A protein surface that mixes greasy and polar groups poses a chemical problem: a binder must cover the first without stranding the second away from water or a hydrogen-bond partner. The site considered here, on a Rap1a/Tai family immunity protein from Alcaligenaceae, presents such a mixture across helices and loops. The binder is a nanobody, numbered sequentially along its chain. Nothing here has been made or assayed; all structures and binding effects are computed.

Target: MFKKRMMSAAAFAAVMATSYSARADDFSSGNYWLPVCQSTVAAQNMLCLAYVRGVWDGITLHEELSKTAPYFCVPKNVTVGQLKDVFLKYLVDTPRNRHLSGDVLVMTSLMQAFPCKQGGSK

Starting nanobody: QVQLQESGGGLVQPGGSLRLSCAASGFTSSVVQMRWYRQAPGEEREFVAFIIALDDHTNYADSVKGRFTISRDNGKNTLYLQMNSLKPEDTAVYFCVARSLFRPDSWGQGTQVTVSS

Predicted structure:
């Protein structure tokens, strides 16, 4: 039996720091979300749903805090699954924009699918 | 921030045409949508049309659909509203609006359109 020296505490810290930086550099672009939103794997499908919901909630919060007119008008009976399908269709149909951030693409897809024709006045 | 200036309003007979322009300065990548609104005296502002900045997708109020066309120039610094088959009920002050993500909307000062026989 020989030395079983593990990496020093400094080496462990460097490895953990590297992993953290790699995650901070992850682009949530349309190129990332397309395969995630197309997946039949339950965890990836849930990730897509949660992302779309989170972007929607962030835009809605901004609308309330800024007292600005809604950017889009989602009918009451539309589900988050339906919003995901709208986002996924945009990603499929518009490959030239897939490099843009996912939040811009979610917003753009919802503005196209659910325009506010009379309630957007301020 | 974005500064907007409308022009091209005026007096026109029913059935006539008019083209509104909206010059934008300070335009940034945070602008997600450009809009036209109108307001008649004593009334609330009414949506007319929008164009989505990213891909030029357009939408119209039912009252103007087929008569009005929203567009932008190649440099995306000027928004237009082509108004055809004008009616007396189109009489209003027309406002150009730039909508930015996470910032208040930017409004122009408005231009008067009067449709009168």
């Amino acid at each position: 039996m020989f030395k079983k020296r593990m990496m020093s505490a400094a080496a462990f810290a460097a490895v953990m720091a590297t992993s953290y930086s790699a995650r901070a550099d992850d682009f949530s672009s349309g190129n990332y979300w397309l395969p995630v939103c197309q997946s039949t794997v339950a965890a990836q499908n849930m990730l897509c749903l949660a992302y779309v919901r989170g972007v929607w909630d962030g835009i809605t919060l901004h609308e309330e805090l800024s007292k600005t007119a809604p950017y889009f008008c989602v009918p009451k009976n539309v589900t988050v699954g339906q919003l995901k399908d709208v986002f996924l269709k945009y990603l499929v149909d518009t490959p030239r924009n897939r490099h843009l951030s996912g939040d811009v693409l979610v917003m753009t897809s919802l503005m196209q699918a659910f325009p506010c024709k009379q309630g957007g006045s301020k | 921030q974005v500064q907007l200036q409308e022009s091209g309003g005026g007096l026109v007979q029913p059935g006539g045409s008019l083209r509104l322009s909206c010059a934008a300065s300070g335009f940034t990548s945070s602008v997600v949508q450009m809009r036209w609104y109108r307001q008649a005296p004593g009334e609330e502002r009414e949506f007319v049309a929008f164009i989505i900045a990213l891909d030029d997708h357009t939408n119209y109020a039912d009252s103007v659909k087929g008569r009005f066309t929203i567009s932008r120039d190649n440099g995306k610094n000027t928004l237009y509203l082509q108004m055809n088959s004008l009616k007396p009920e189109d009489t209003a002050v027309y406002f150009c609006v730039a909508r930015s993500l996470f910032r208040p909307d930017s409004w122009g000062q408005g231009t008067q359109v009067t449709v009168s026989s």

Each step makes one replacement in the running best and is judged against it.

## Step 1: I52Y

With I52Y in CDR2, predicted binding is far weaker. The isoleucine rests against M111 and Q112 on a target helix, whereas the tyrosine variant yields no reliable bound structure. The ring may be too bulky here.

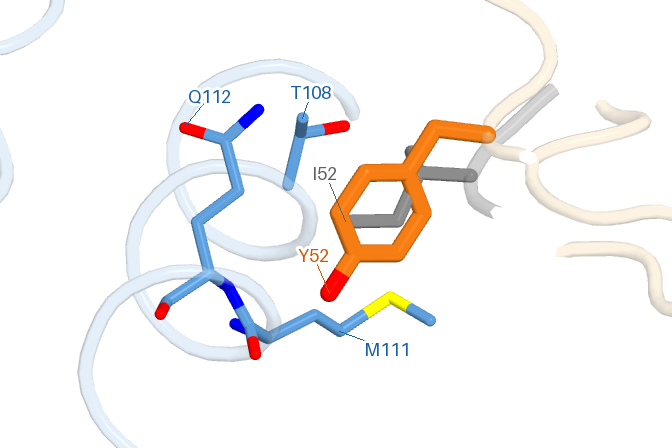
I52Y near target T108, M111 and Q112, with the old side chain gray, the new one orange and target residues blue. Dashes in these pictures mark polar contacts in a single prediction; the description keeps to bonds found in a majority of the models.

## Step 2: F102L

F102L in CDR3 raises predicted affinity and becomes the running best. Like phenylalanine, leucine lies against target H62 and hydrogen-bonds to it through the backbone, so the ring appears dispensable. The gain may arise elsewhere: binder R35 now bonds to the target's C116 backbone.

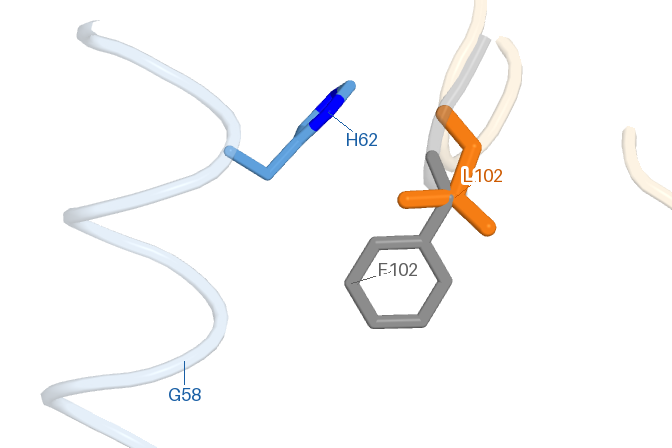
F102L beside target G58 and H62.

## Step 3: I52V

I52V ranks far worse. Valine is only one carbon smaller than the isoleucine touching target M111 and Q112, yet the complex can no longer be modelled with confidence. Excess bulk cannot explain this, and the cause remains unclear.

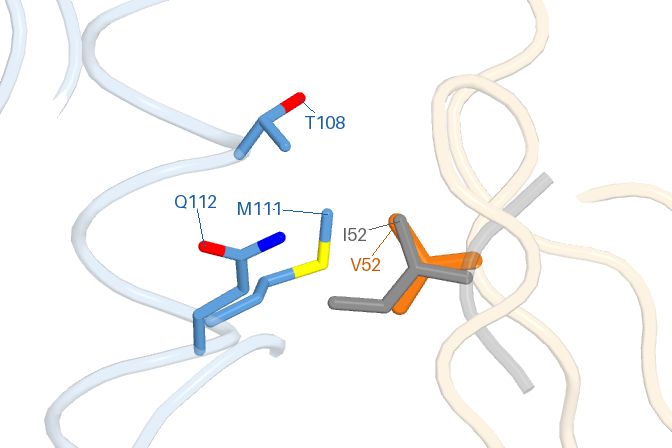
I52V near target T108, M111 and Q112.

## Step 4: R99A

Predicted affinity is much lower with R99A in CDR3. Arginine donates hydrogen bonds to the backbone of target loop residues A69 and P70 and leans on A69 and Y71. Alanine keeps only the Y71 contact, and the binder also loses bonds to target C116 and K117.

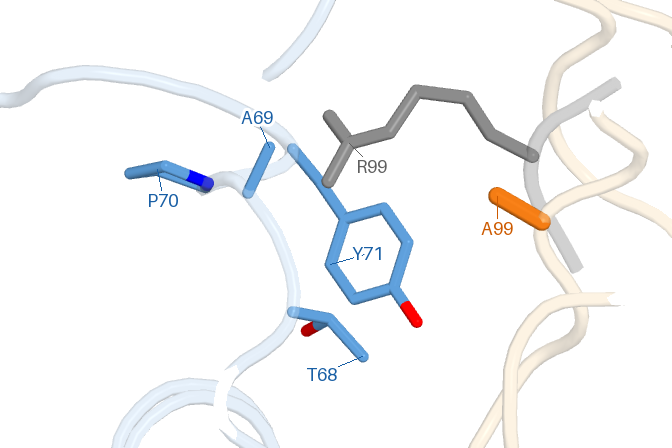
R99A with target T68, A69, P70 and Y71.

## Step 5: R99I

R99I also makes predicted binding much weaker. Isoleucine touches target Y71 but cannot supply arginine's hydrogen bonds, and binder R35 again releases target C116. Extra nonpolar bulk alone evidently does not make up for arginine.

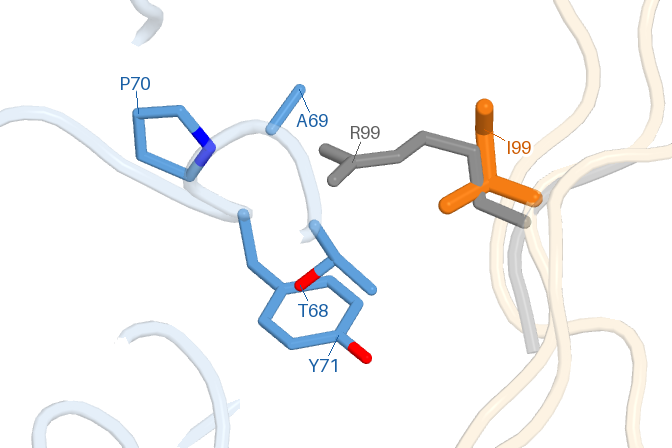
R99I with target T68, A69, P70 and Y71.

## Step 6: N59E

N59E in CDR2 leaves the ranking about unchanged, and the running best stays. Glutamate keeps the contact with target P115 and turns a hydrogen bond to target K117 into a salt bridge. Binder D62 loses its own bridge to that lysine, so the two effects may cancel.

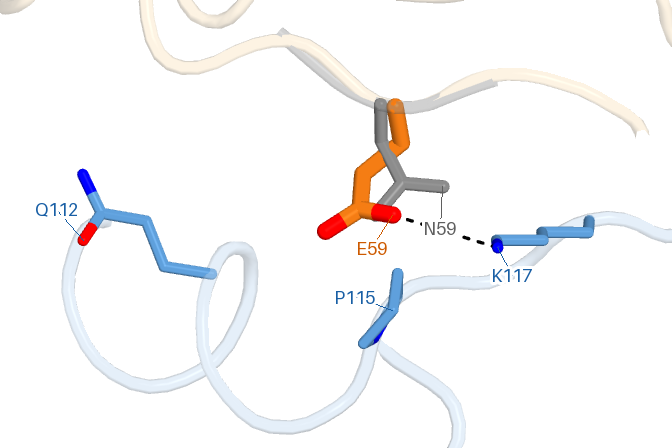
N59E near target Q112, P115 and K117.

## Step 7: F50N

F50N, also in CDR2, ranks worse. The phenylalanine ring covers target P115, a favorable nonpolar pairing, while asparagine finds no lasting partner, perhaps because it is too short. Binder Q33 gains a bond to the target's Y71 backbone, but bonds to target C116 and K117 disappear.

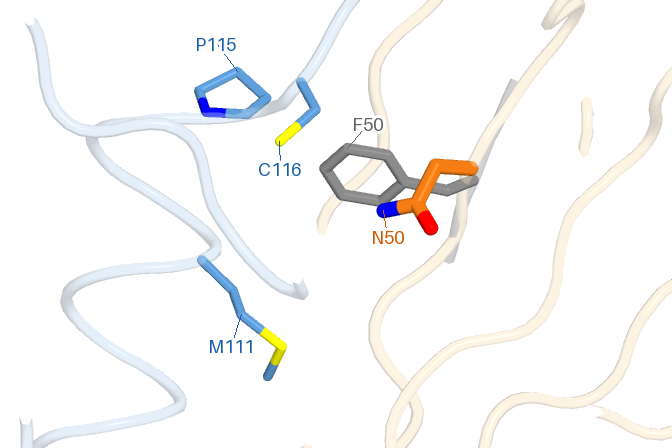
F50N near target M111, P115 and C116.

## Step 8: L101I

Predicted affinity holds about level with L101I in CDR3, which is not kept. Both isomers lie against target M107, whose flexible side chain probably accommodates either shape.

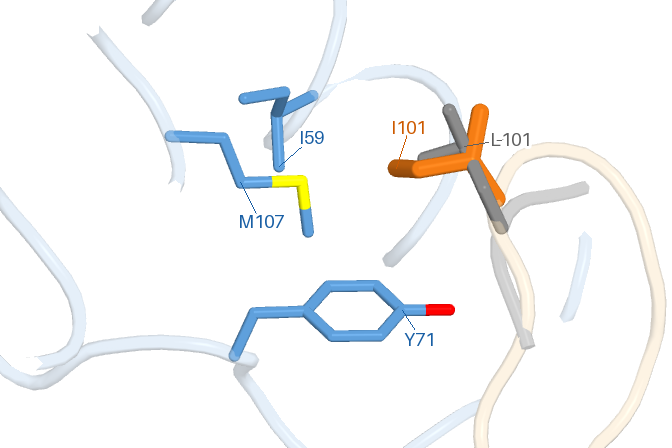
L101I near target I59, Y71 and M107.

## Step 9: R35G

R35G in CDR1 gives weaker predicted binding. Arginine reaches the target's C116 backbone, whereas glycine has no side chain to offer. Binder framework residues Y37 and F47 also lose contacts along that target loop, suggesting that arginine helps hold it close.

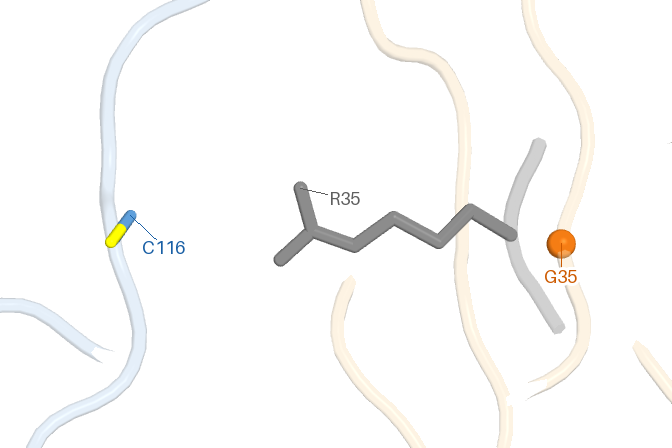
R35G near target C116.

## Step 10: L101R

L101R ranks about the same and is set aside. Leucine's nonpolar contact with target M107 gives way to a salt bridge with target D103. The position seems able to use either neighbor to similar effect.

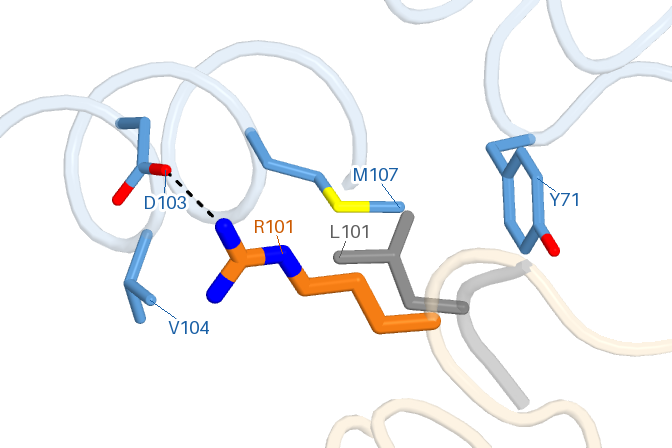
L101R near target Y71, D103, V104 and M107.

## Step 11: F50Q

Predicted binding is stronger with F50Q, which joins F102L in the running best. The ring contact with target P115 is traded for a hydrogen bond to the target's M111 backbone. Glutamine is one methylene longer than asparagine, which plausibly lets its amide reach. Binder N59 gains a bond to the target's Q112 backbone, and binder Q33 bonds to the Y71 backbone, although that also happens with F50N.

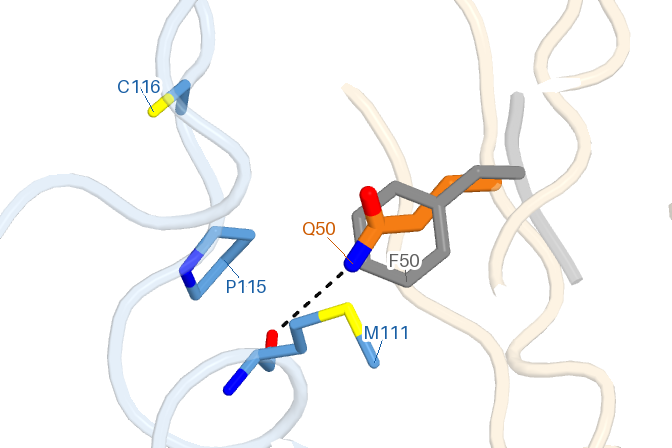
F50Q near target M111, P115 and C116.

## Step 12: D105A

D105A in CDR3 lowers predicted affinity. The aspartate has no persistent target partner, and alanine merely grazes target T68 and A69. The effect may be indirect, since binder R35 switches from the target's C116 backbone to that of P70 and Y71, and binder Y37 and R45 let go of target G120.

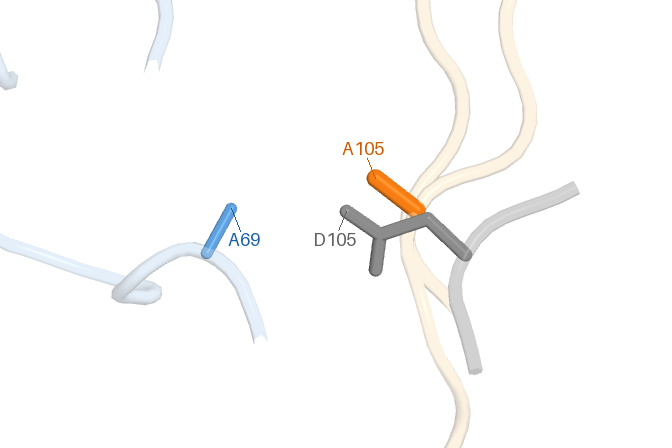
D105A near target A69.

## Step 13: R99L

The ranking hardly moves with R99L, so arginine stays. Leucine touches only target Y71, just as alanine and isoleucine do, and the contacts do not clearly explain why it fares differently. Binder R35 now bonds to the target's P70 backbone and may compensate. This design also carries Q50, so the comparison with those replacements is imperfect.

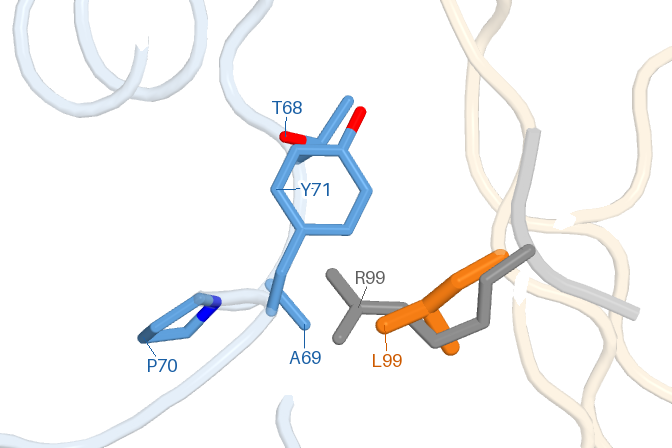
R99L with target T68, A69, P70 and Y71.

## Step 14: N59Y

N59Y ranks worse. Tyrosine lies against target P115 and C116 but gives up asparagine's bond to the target's Q112 backbone. Binder R35 moves from target C116 to G119, and binder Y37 loses its contacts there, so the ring may be displacing the loop.

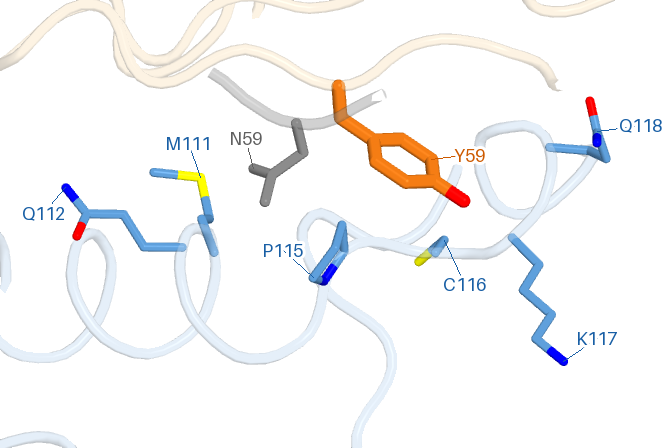
N59Y near target M111, Q112 and P115 through Q118.

## Step 15: I52T

Predicted affinity is higher with I52T, which is carried forward. Isoleucine by now touches only target M111, whereas threonine contacts target Q112 and hydrogen-bonds to it. The nanobody settles differently, with its V32 reaching target M107 and its R35 moving to target G119. Threonine is about the size of valine, so its hydroxyl may be the difference, though valine was tried before F50Q.

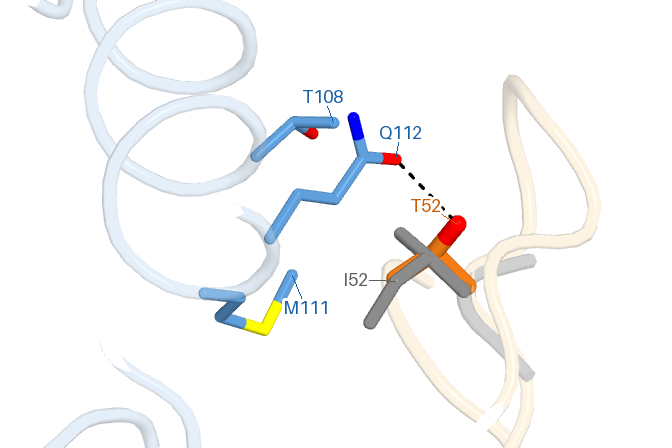
I52T near target T108, M111 and Q112.

## Step 16: R35V

With R35V, the design ranks far worse. Arginine lies along target G119 and bonds to its backbone, while valine makes no sustained contact, and binder F47 loses G119 too. As with glycine, the missing reach and hydrogen-bond donors are the likely cause.

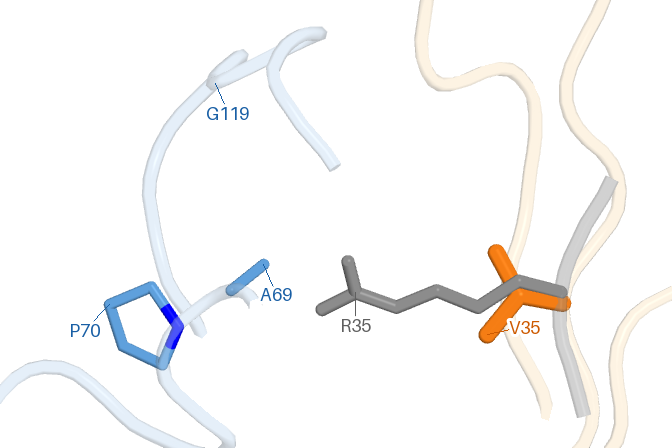
R35V near target A69, P70 and G119.

## Step 17: D55N

D55N in CDR2 makes predicted binding far weaker. Aspartate hydrogen-bonds to target Y90, N97 and Q112 and forms a salt bridge with target R96. Asparagine, similar in shape but neutral, retains only the Q112 bond, and binder T52 detaches from Q112. The charged carboxylate appears to organize this polar cluster.

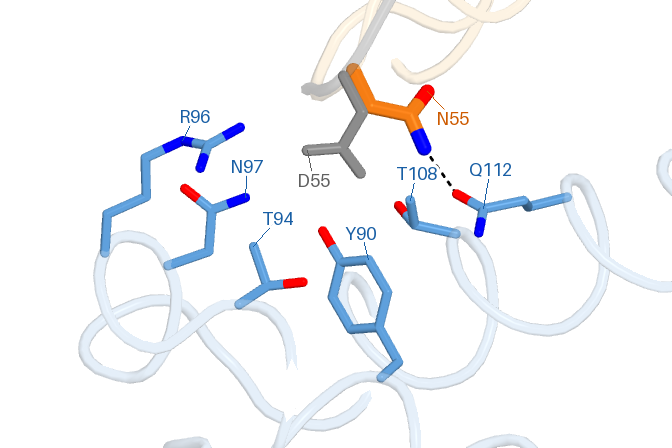
D55N with target Y90, T94, R96, N97, T108 and Q112.

## The resulting design

The best design overall carries F50Q, I52T and F102L. It ranks far better than the start, and its interface is predicted with confidence.

Final nanobody: QVQLQESGGGLVQPGGSLRLSCAASGFTSSVVQMRWYRQAPGEEREFVAQITALDDHTNYADSVKGRFTISRDNGKNTLYLQMNSLKPEDTAVYFCVARSLLRPDSWGQGTQVTVSS

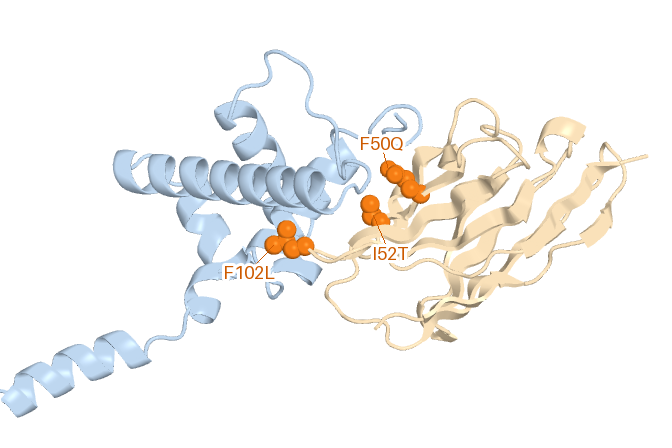
The final complex, with the target pale blue, the binder pale orange and side chains that differ from the start as orange spheres.

## What this target wants

At the target's polar cluster of Y90, R96, N97 and Q112, the predictions favor aspartate at binder position 55, with threonine at 52 sharing Q112. They favor glutamine at 50, although its bond to the target's M111 backbone does not persist in the final model.

For the target's loops, they favor long hydrogen-bond donors: binder R35 toward G119, and binder R99 toward T68, A69 and P70, with leucine tolerated at 99 in the design carrying Q50. Binder D105, which ends up bonded to target T68, is worth keeping. Leucine at binder 102 suits target H62, while position 101 accepts leucine, isoleucine or arginine. Binder V32 and L54, never varied, cover nonpolar patches around target M111 and L100.

The predictions disfavor tyrosine at binder 52 or 59, valine at 52, asparagine at 50 or 55, alanine or isoleucine at 99, alanine at 105, and short side chains at 35.